The target was a TPR domain protein from Prevotellaceae.

Target sequence: MKWRTFFIGLCLLLTVPCHAQKTEDATQLGMALDYFQSGKYHECGLILQRLDKQYKLNPRFRAYLGICLYYDWDYQQAAALLDEVIPQLTAFSPQERSVYYWADAESHFHLNEYDAALPLYQQQLTLCQENERADAYYKIGIIMMSRENWLGALDNLQNALVYYRKYQPSQESRISQIRNMITGVCEKLR

Starting minibinder sequence: EEDILYDESDEEEVNEILEESGVGSPSIKRKRIRLYVAFAGEKIRRQLKSSKNLEKVFDQLFPPQ

Here is the predicted structure of the unmutated complex.
Amino acid sequence: MKWRTFFIGLCLLLTVPCHAQKTEDATQLGMALDYFQSGKYHECGLILQRLDKQYKLNPRFRAYLGICLYYDWDYQQAAALLDEVIPQLTAFSPQERSVYYWADAESHFHLNEYDAALPLYQQQLTLCQENERADAYYKIGIIMMSRENWLGALDNLQNALVYYRKYQPSQESRISQIRNMITGVCEKLR
Amino acid sequence: EEDILYDESDEEEVNEILEESGVGSPSIKRKRIRLYVAFAGEKIRRQLKSSKNLEKVFDQLFPPQ
């Protein structure tokens, strides 16, 4: 009798989550976001991945999962997920969307998929605030150098330098690196 | 359907916090996303404690197929 009752109860839990299960899973979702805020992206990602398998997870949390995968150096899964989820975020603010475009571009960049990364960095530029532009210009500059597009590289590296100096002047090593890159690009243009 | 996770005033607050962080922060994007996540987490906790319609909350977190 207890065995049959236990078995029936287990089958119901496996087929349709009850209010108690959904309350626990929503609490787990909150804990995942606490992990995210603490920089524990792997722990956050494990919870979000489990929830994404069990439910149709709200696209906002799938976007957070994409960020977790990116920070956990899982560029393959991050790029795949962010490519899928970004089109679903049209109601989000431009500034928030720009973060997801940046992480997607970065994931493709780390996979050496520059043709995929370039338009994503360009989207980030159109959506972000001025104090977040420098990193995108820098990465676009690198991509242009890899294509031997020396004029495109110069344009983007000069913009990166302007925005780093304006909004991140303490980035002295990066600023010096960009100046050296510009010198090298100018030698190519001779 | 009302979006319990979005509030236009959150965007203004995020931008104000980031402007007050000062010039030269190398992790602005990391700070930005952490603020959005913090606000979403607070809204989830508040809704789970005080919502009179938990079904609506669950449908927003876990939309029906």

Nothing here was measured: all structures and outcomes are computed predictions.

## Candidate 1: position 62

Relative to the starting design, which served as the first template, mutating phenylalanine 62 to glutamine made a far poorer predicted binder. From the binder's C-terminal loop, the ring had nestled against target Asp25, Ala26, Tyr55 and Leu57. Glutamine gave up this packing and made only a backbone hydrogen bond to target Lys56. A polar amide probably could not replace the ring in this partly hydrophobic site.

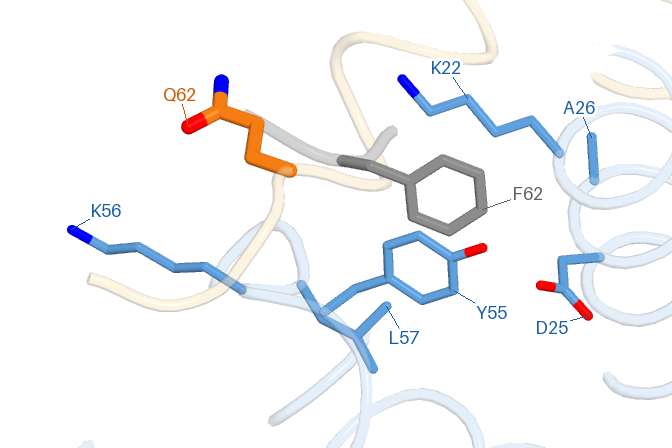
Phenylalanine 62 (gray, old) to glutamine (orange, new), with target residues in blue, including Asp25, Ala26, Tyr55, Lys56 and Leu57. In every panel, a dashed line is a polar contact in that particular model; some don't hold up in repeat predictions, and the text doesn't count them.

## Candidate 2: position 28

The isoleucine 28 to alanine variant behaved as a severely compromised binder in the model. Isoleucine, in binder helix 2, had leaned on target Glu132, whereas alanine found no lasting partner. The binder shifted, and its Val23 left target Tyr167 and Pro169. The larger side chain may have braced the helix in position.

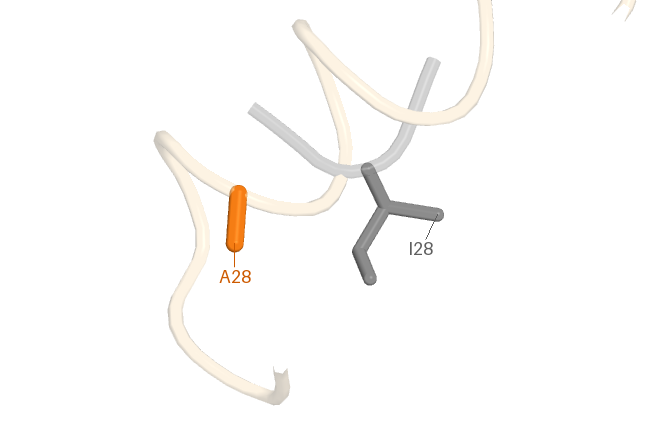
Isoleucine 28 to alanine, with the old binder overlaid on the new pose and no target residue near enough to draw.

## Candidate 3: position 44

Mutating isoleucine 44 to threonine was expected to weaken the complex greatly. This helix 2 isoleucine had touched target Leu29 and Phe61. Threonine kept Phe61 but exchanged Leu29 for Leu33, and the binder moved. Both side chains are beta-branched, so the likely problem was a smaller, hydroxyl-bearing group facing a nonpolar surface.

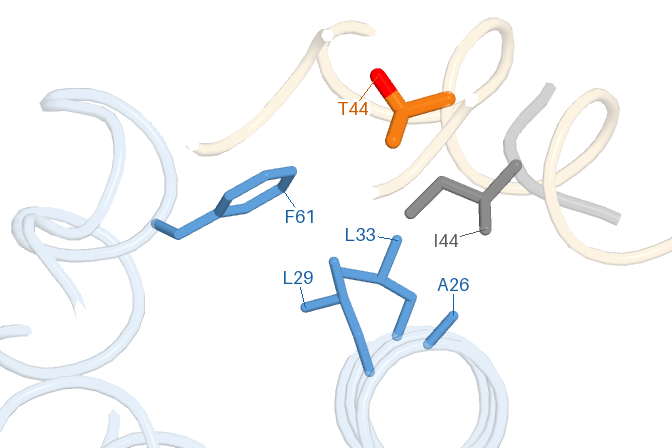
Isoleucine 44 to threonine, with target Ala26, Leu29, Leu33 and Phe61.

## Candidate 4: position 11

In predicted binding, the glutamate 11 to tyrosine variant was essentially unchanged. Glutamate, in binder helix 1, had hydrogen-bonded to target Ser93 and touched Gln95. Tyrosine stayed against Ser93 but bonded to target Arg60 and Glu96 instead. One set of polar contacts apparently substituted for another, and the template kept glutamate.

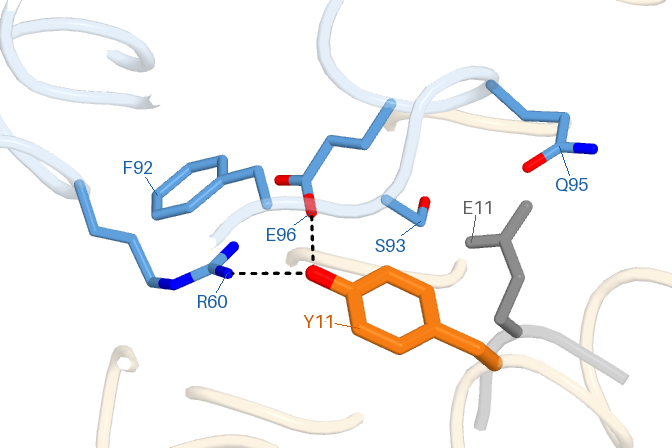
Glutamate 11 to tyrosine, with target Arg60, Ser93, Gln95 and Glu96.

## Candidate 5: position 58

Swapped into the template, the phenylalanine 58 to isoleucine mutation boosted predicted binding. In binder helix 3, the ring had lain against target His19, Lys22 and Thr23, and isoleucine retained Lys22 and Thr23. Elsewhere, binder Tyr6 gained contacts with target Arg60 and Ser93. A compact aliphatic group may have seated better here, although the local contacts alone did not explain the gain. This candidate became the template.

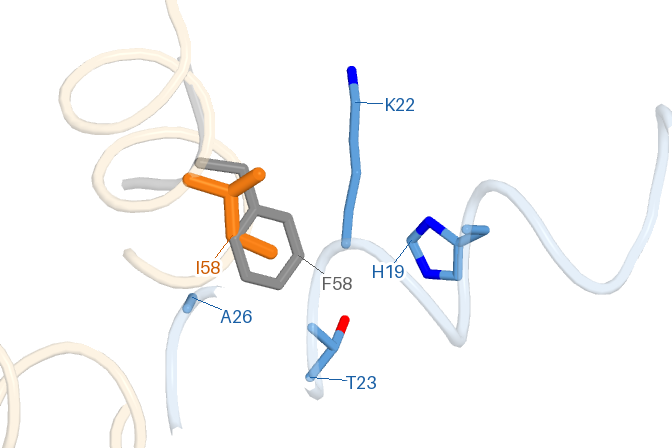
Phenylalanine 58 to isoleucine, with target His19, Lys22, Thr23 and Ala26.

## Candidate 6: position 45

Relative to the new template, mutating arginine 45 to tyrosine made a poorer predicted binder. This helix 2 arginine had formed a salt bridge with target Asp34 in the starting design, but had no stable partner in the current template. Tyrosine rested on target Gly30 and hydrogen-bonded to Asp34 and the Met31 backbone, while binder Asn15 lost its bond to target Gln129. The added local contacts offered no explanation for the decline, and arginine stayed.

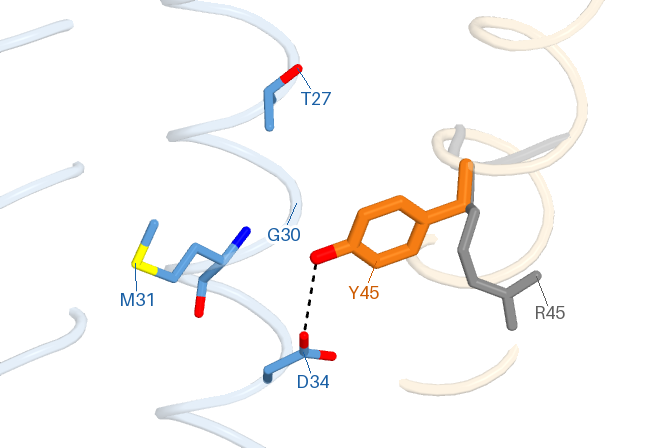
Arginine 45 to tyrosine, with target Thr27, Gly30, Met31 and Asp34.

## Candidate 7: position 62

The phenylalanine 62 to methionine variant was modelled as a compromised binder. Methionine reached the same target residues as the ring did in this template: Asp25, Ala26, Leu29, Leu51, Tyr55 and Leu57. The penalty was milder than glutamine's, though the templates differed. Together, the results suggested that this site preferred a hydrophobic group, and a rigid ring over a flexible chain.

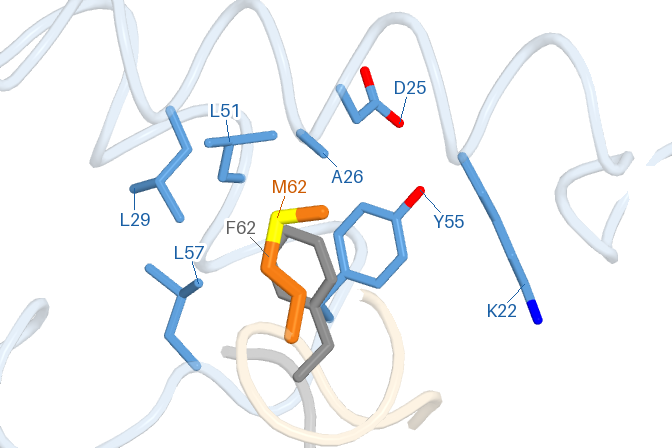
Phenylalanine 62 to methionine, with target Asp25, Ala26, Leu29, Leu51, Tyr55 and Leu57.

## Candidate 8: positions 25 and 40

Mutating serine 25 to glycine and alanine 40 to leucine together was expected to strengthen the complex. In the loop before helix 2, serine had made no persistent contact, and glycine only grazed target Tyr167 and Gln168. Within the helix, alanine had scarcely reached target Leu33, Arg60, Phe61 and Tyr64, whereas leucine settled against the Phe61 and Tyr64 rings.

Leucine plausibly filled a hydrophobic gap, and glycine may have eased the turn, but neither was tested alone. Both entered the template.

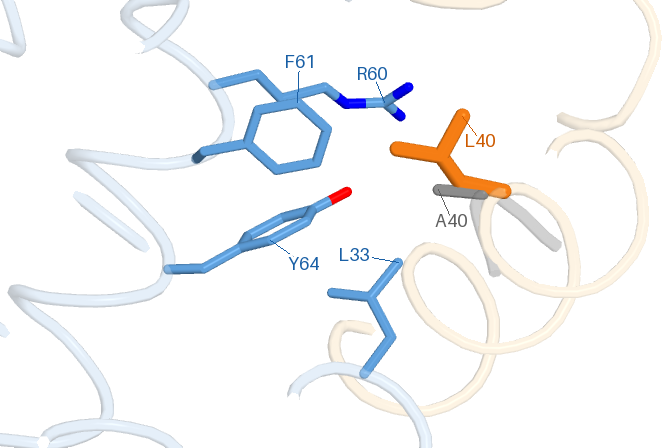
Alanine 40 to leucine, with target Leu33, Arg60, Phe61 and Tyr64.

## Candidate 9: position 24

In computed binding, the glycine 24 to threonine variant was improved. Glycine, in the same binder loop, had merely brushed target Tyr167 and Gln168, while threonine supplied a side chain that rested against Gln168. Nearby, binder Pro26 gained contact with target Asp135 and binder Ile28 with target Asn131, although binder Lys29 lost its salt bridge to Asp135. A closer fit around the start of helix 2 may have outweighed that loss. The mutation was carried forward.

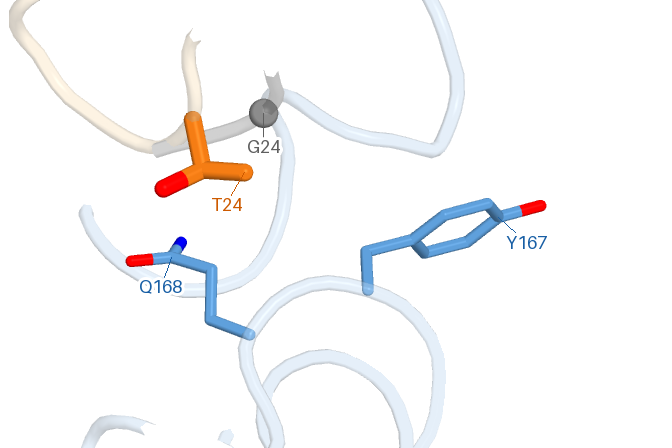
Glycine 24 to threonine, with target Tyr167 and Gln168.

## Candidate 10: positions 34 and 63

Introduced together into the template, arginine 34 to glutamine and proline 63 to leucine impaired predicted binding. Arginine, in helix 2, had lain against target Phe36 and hydrogen-bonded to Tyr41, whereas glutamine only skimmed Phe36 and Gln37. In the binder's tail, proline had lacked a steady partner, and leucine engaged target Lys56 and Asn58. This candidate alone could not show which mutation was responsible, and neither was kept.

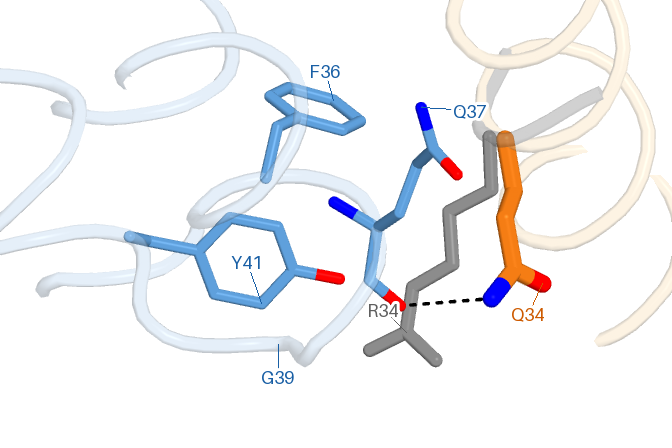
Arginine 34 to glutamine, with target Phe36, Gln37, Gly39 and Tyr41.

## Candidate 11: positions 23 and 61

Relative to the template, mutating valine 23 to leucine and leucine 61 to isoleucine made a roughly equivalent predicted binder. Loop position 23 held no regular target contact with either side chain. In helix 3, isoleucine kept target Leu29 and Phe61, lost Ala26 and added a backbone hydrogen bond to Asn58. These conservative changes seemed tolerable together, but were not adopted.

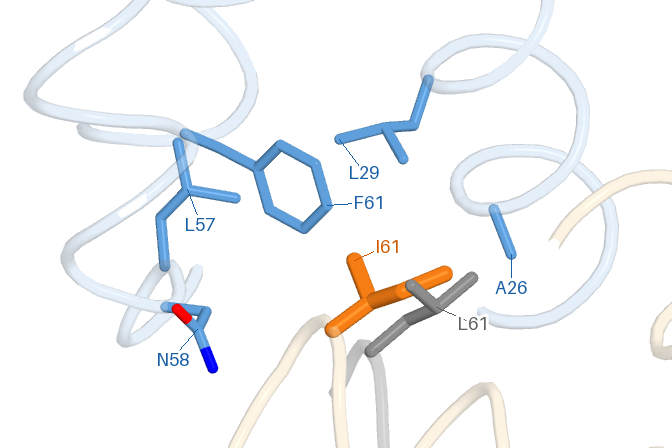
Leucine 61 to isoleucine, with target Ala26, Leu29, Asn58 and Phe61.

## Candidate 12: position 63

The proline 63 to leucine variant behaved as a compromised binder in the prediction. Unlike proline, leucine again touched target Lys56 and Asn58, with a backbone hydrogen bond to Lys56. As in candidate 10, however, neighbouring binder Phe62 lost its packing and backbone hydrogen bond with target Lys22. Proline restricts backbone motion, so it may have positioned Phe62 without needing target contacts of its own. It remained in the template.

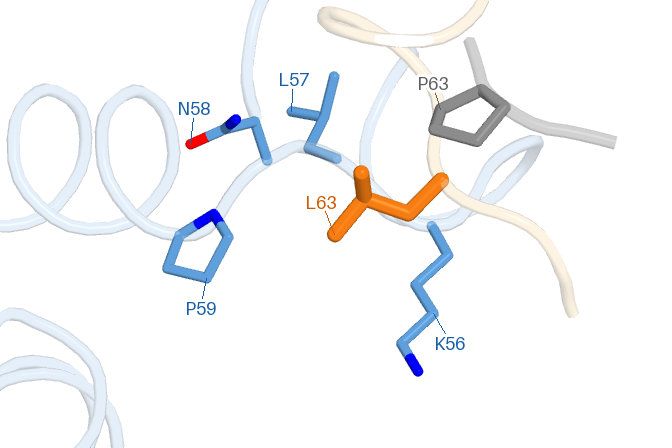
Proline 63 to leucine, with target Lys56, Leu57, Asn58 and Pro59.

## Candidate 13: position 45

On the current template, mutating arginine 45 to tyrosine was expected to leave the complex about as stable as before. Neither side chain engaged the target consistently, and arginine was retained. The same mutation had been unfavorable in candidate 6, so its effect apparently depended on the surrounding design.

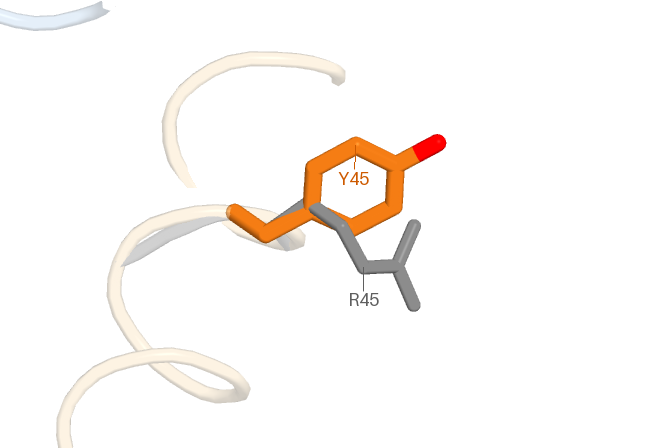
Arginine 45 to tyrosine, with no target residue near enough to draw.

## Candidate 14: position 34

In modelled binding, the arginine 34 to glutamine variant was practically unchanged. This time glutamine preserved both the packing against target Phe36 and the hydrogen bond to Tyr41, suggesting that a neutral amide could do the work of the charged group. Together with candidate 12, this pointed to proline 63 to leucine as the main liability in candidate 10. The template kept arginine.

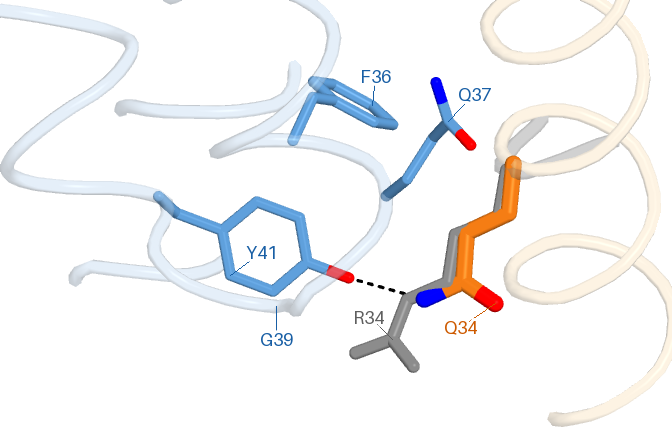
Arginine 34 to glutamine, with target Phe36, Gln37, Gly39 and Tyr41.

## Candidate 15: position 38

Swapped into the template, alanine 38 to glycine did not appreciably alter predicted binding. The helix 2 alanine had rested against target Gln37, which glycine hardly reached. The methyl group probably contributed little, and the mutation was not carried forward.

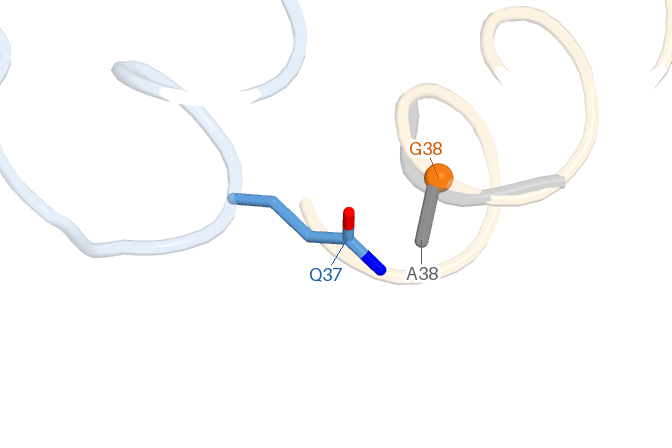
Alanine 38 to glycine, with target Gln37.

## The final design

Candidate 9 was the best overall, with predicted binding far better than the starting design's. It combined glycine 24 to threonine, serine 25 to glycine, alanine 40 to leucine and phenylalanine 58 to isoleucine.

Final sequence: EEDILYDESDEEEVNEILEESGVTGPSIKRKRIRLYVAFLGEKIRRQLKSSKNLEKVIDQLFPPQ

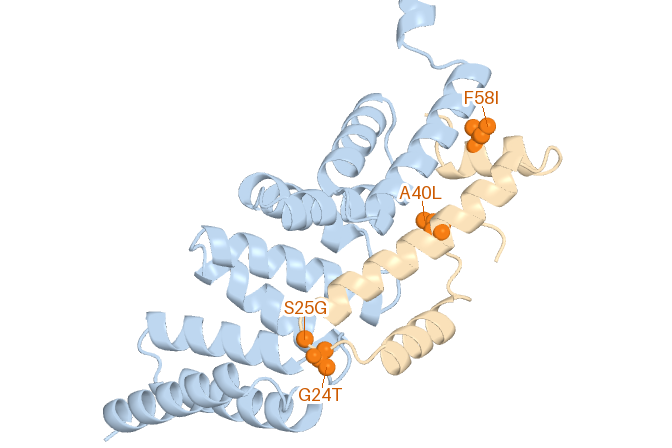
The final complex, with the target pale blue, the binder pale orange and side chains that differ from the start as orange spheres.

## What the predictions favored

Binder helix 2 carried much of the confidently modelled interface. Its hydrophobic Ile33, Val37 and Leu40 covered a largely aromatic target surface that included Phe36, Phe61, Tyr64 and Tyr100. Binder Lys29 and Arg32 formed salt bridges with target Glu132, while binder Arg30 and Arg34 hydrogen-bonded to target Tyr41. Of these binder positions, only 34 and 40 were varied, so the roles of the rest were inferred from structure.

Along the binder, the predictions favored an aromatic ring at 62 followed by proline, isoleucine at 28, 44 and 58, threonine at 24, and leucine at 40 paired with glycine at 25. Positions 11 and 34 accepted other hydrogen-bonding side chains. The predictions argued against trimming Ile28, placing polar groups at 44 or 62, and trading Pro63 for leucine, even though that trade added contacts.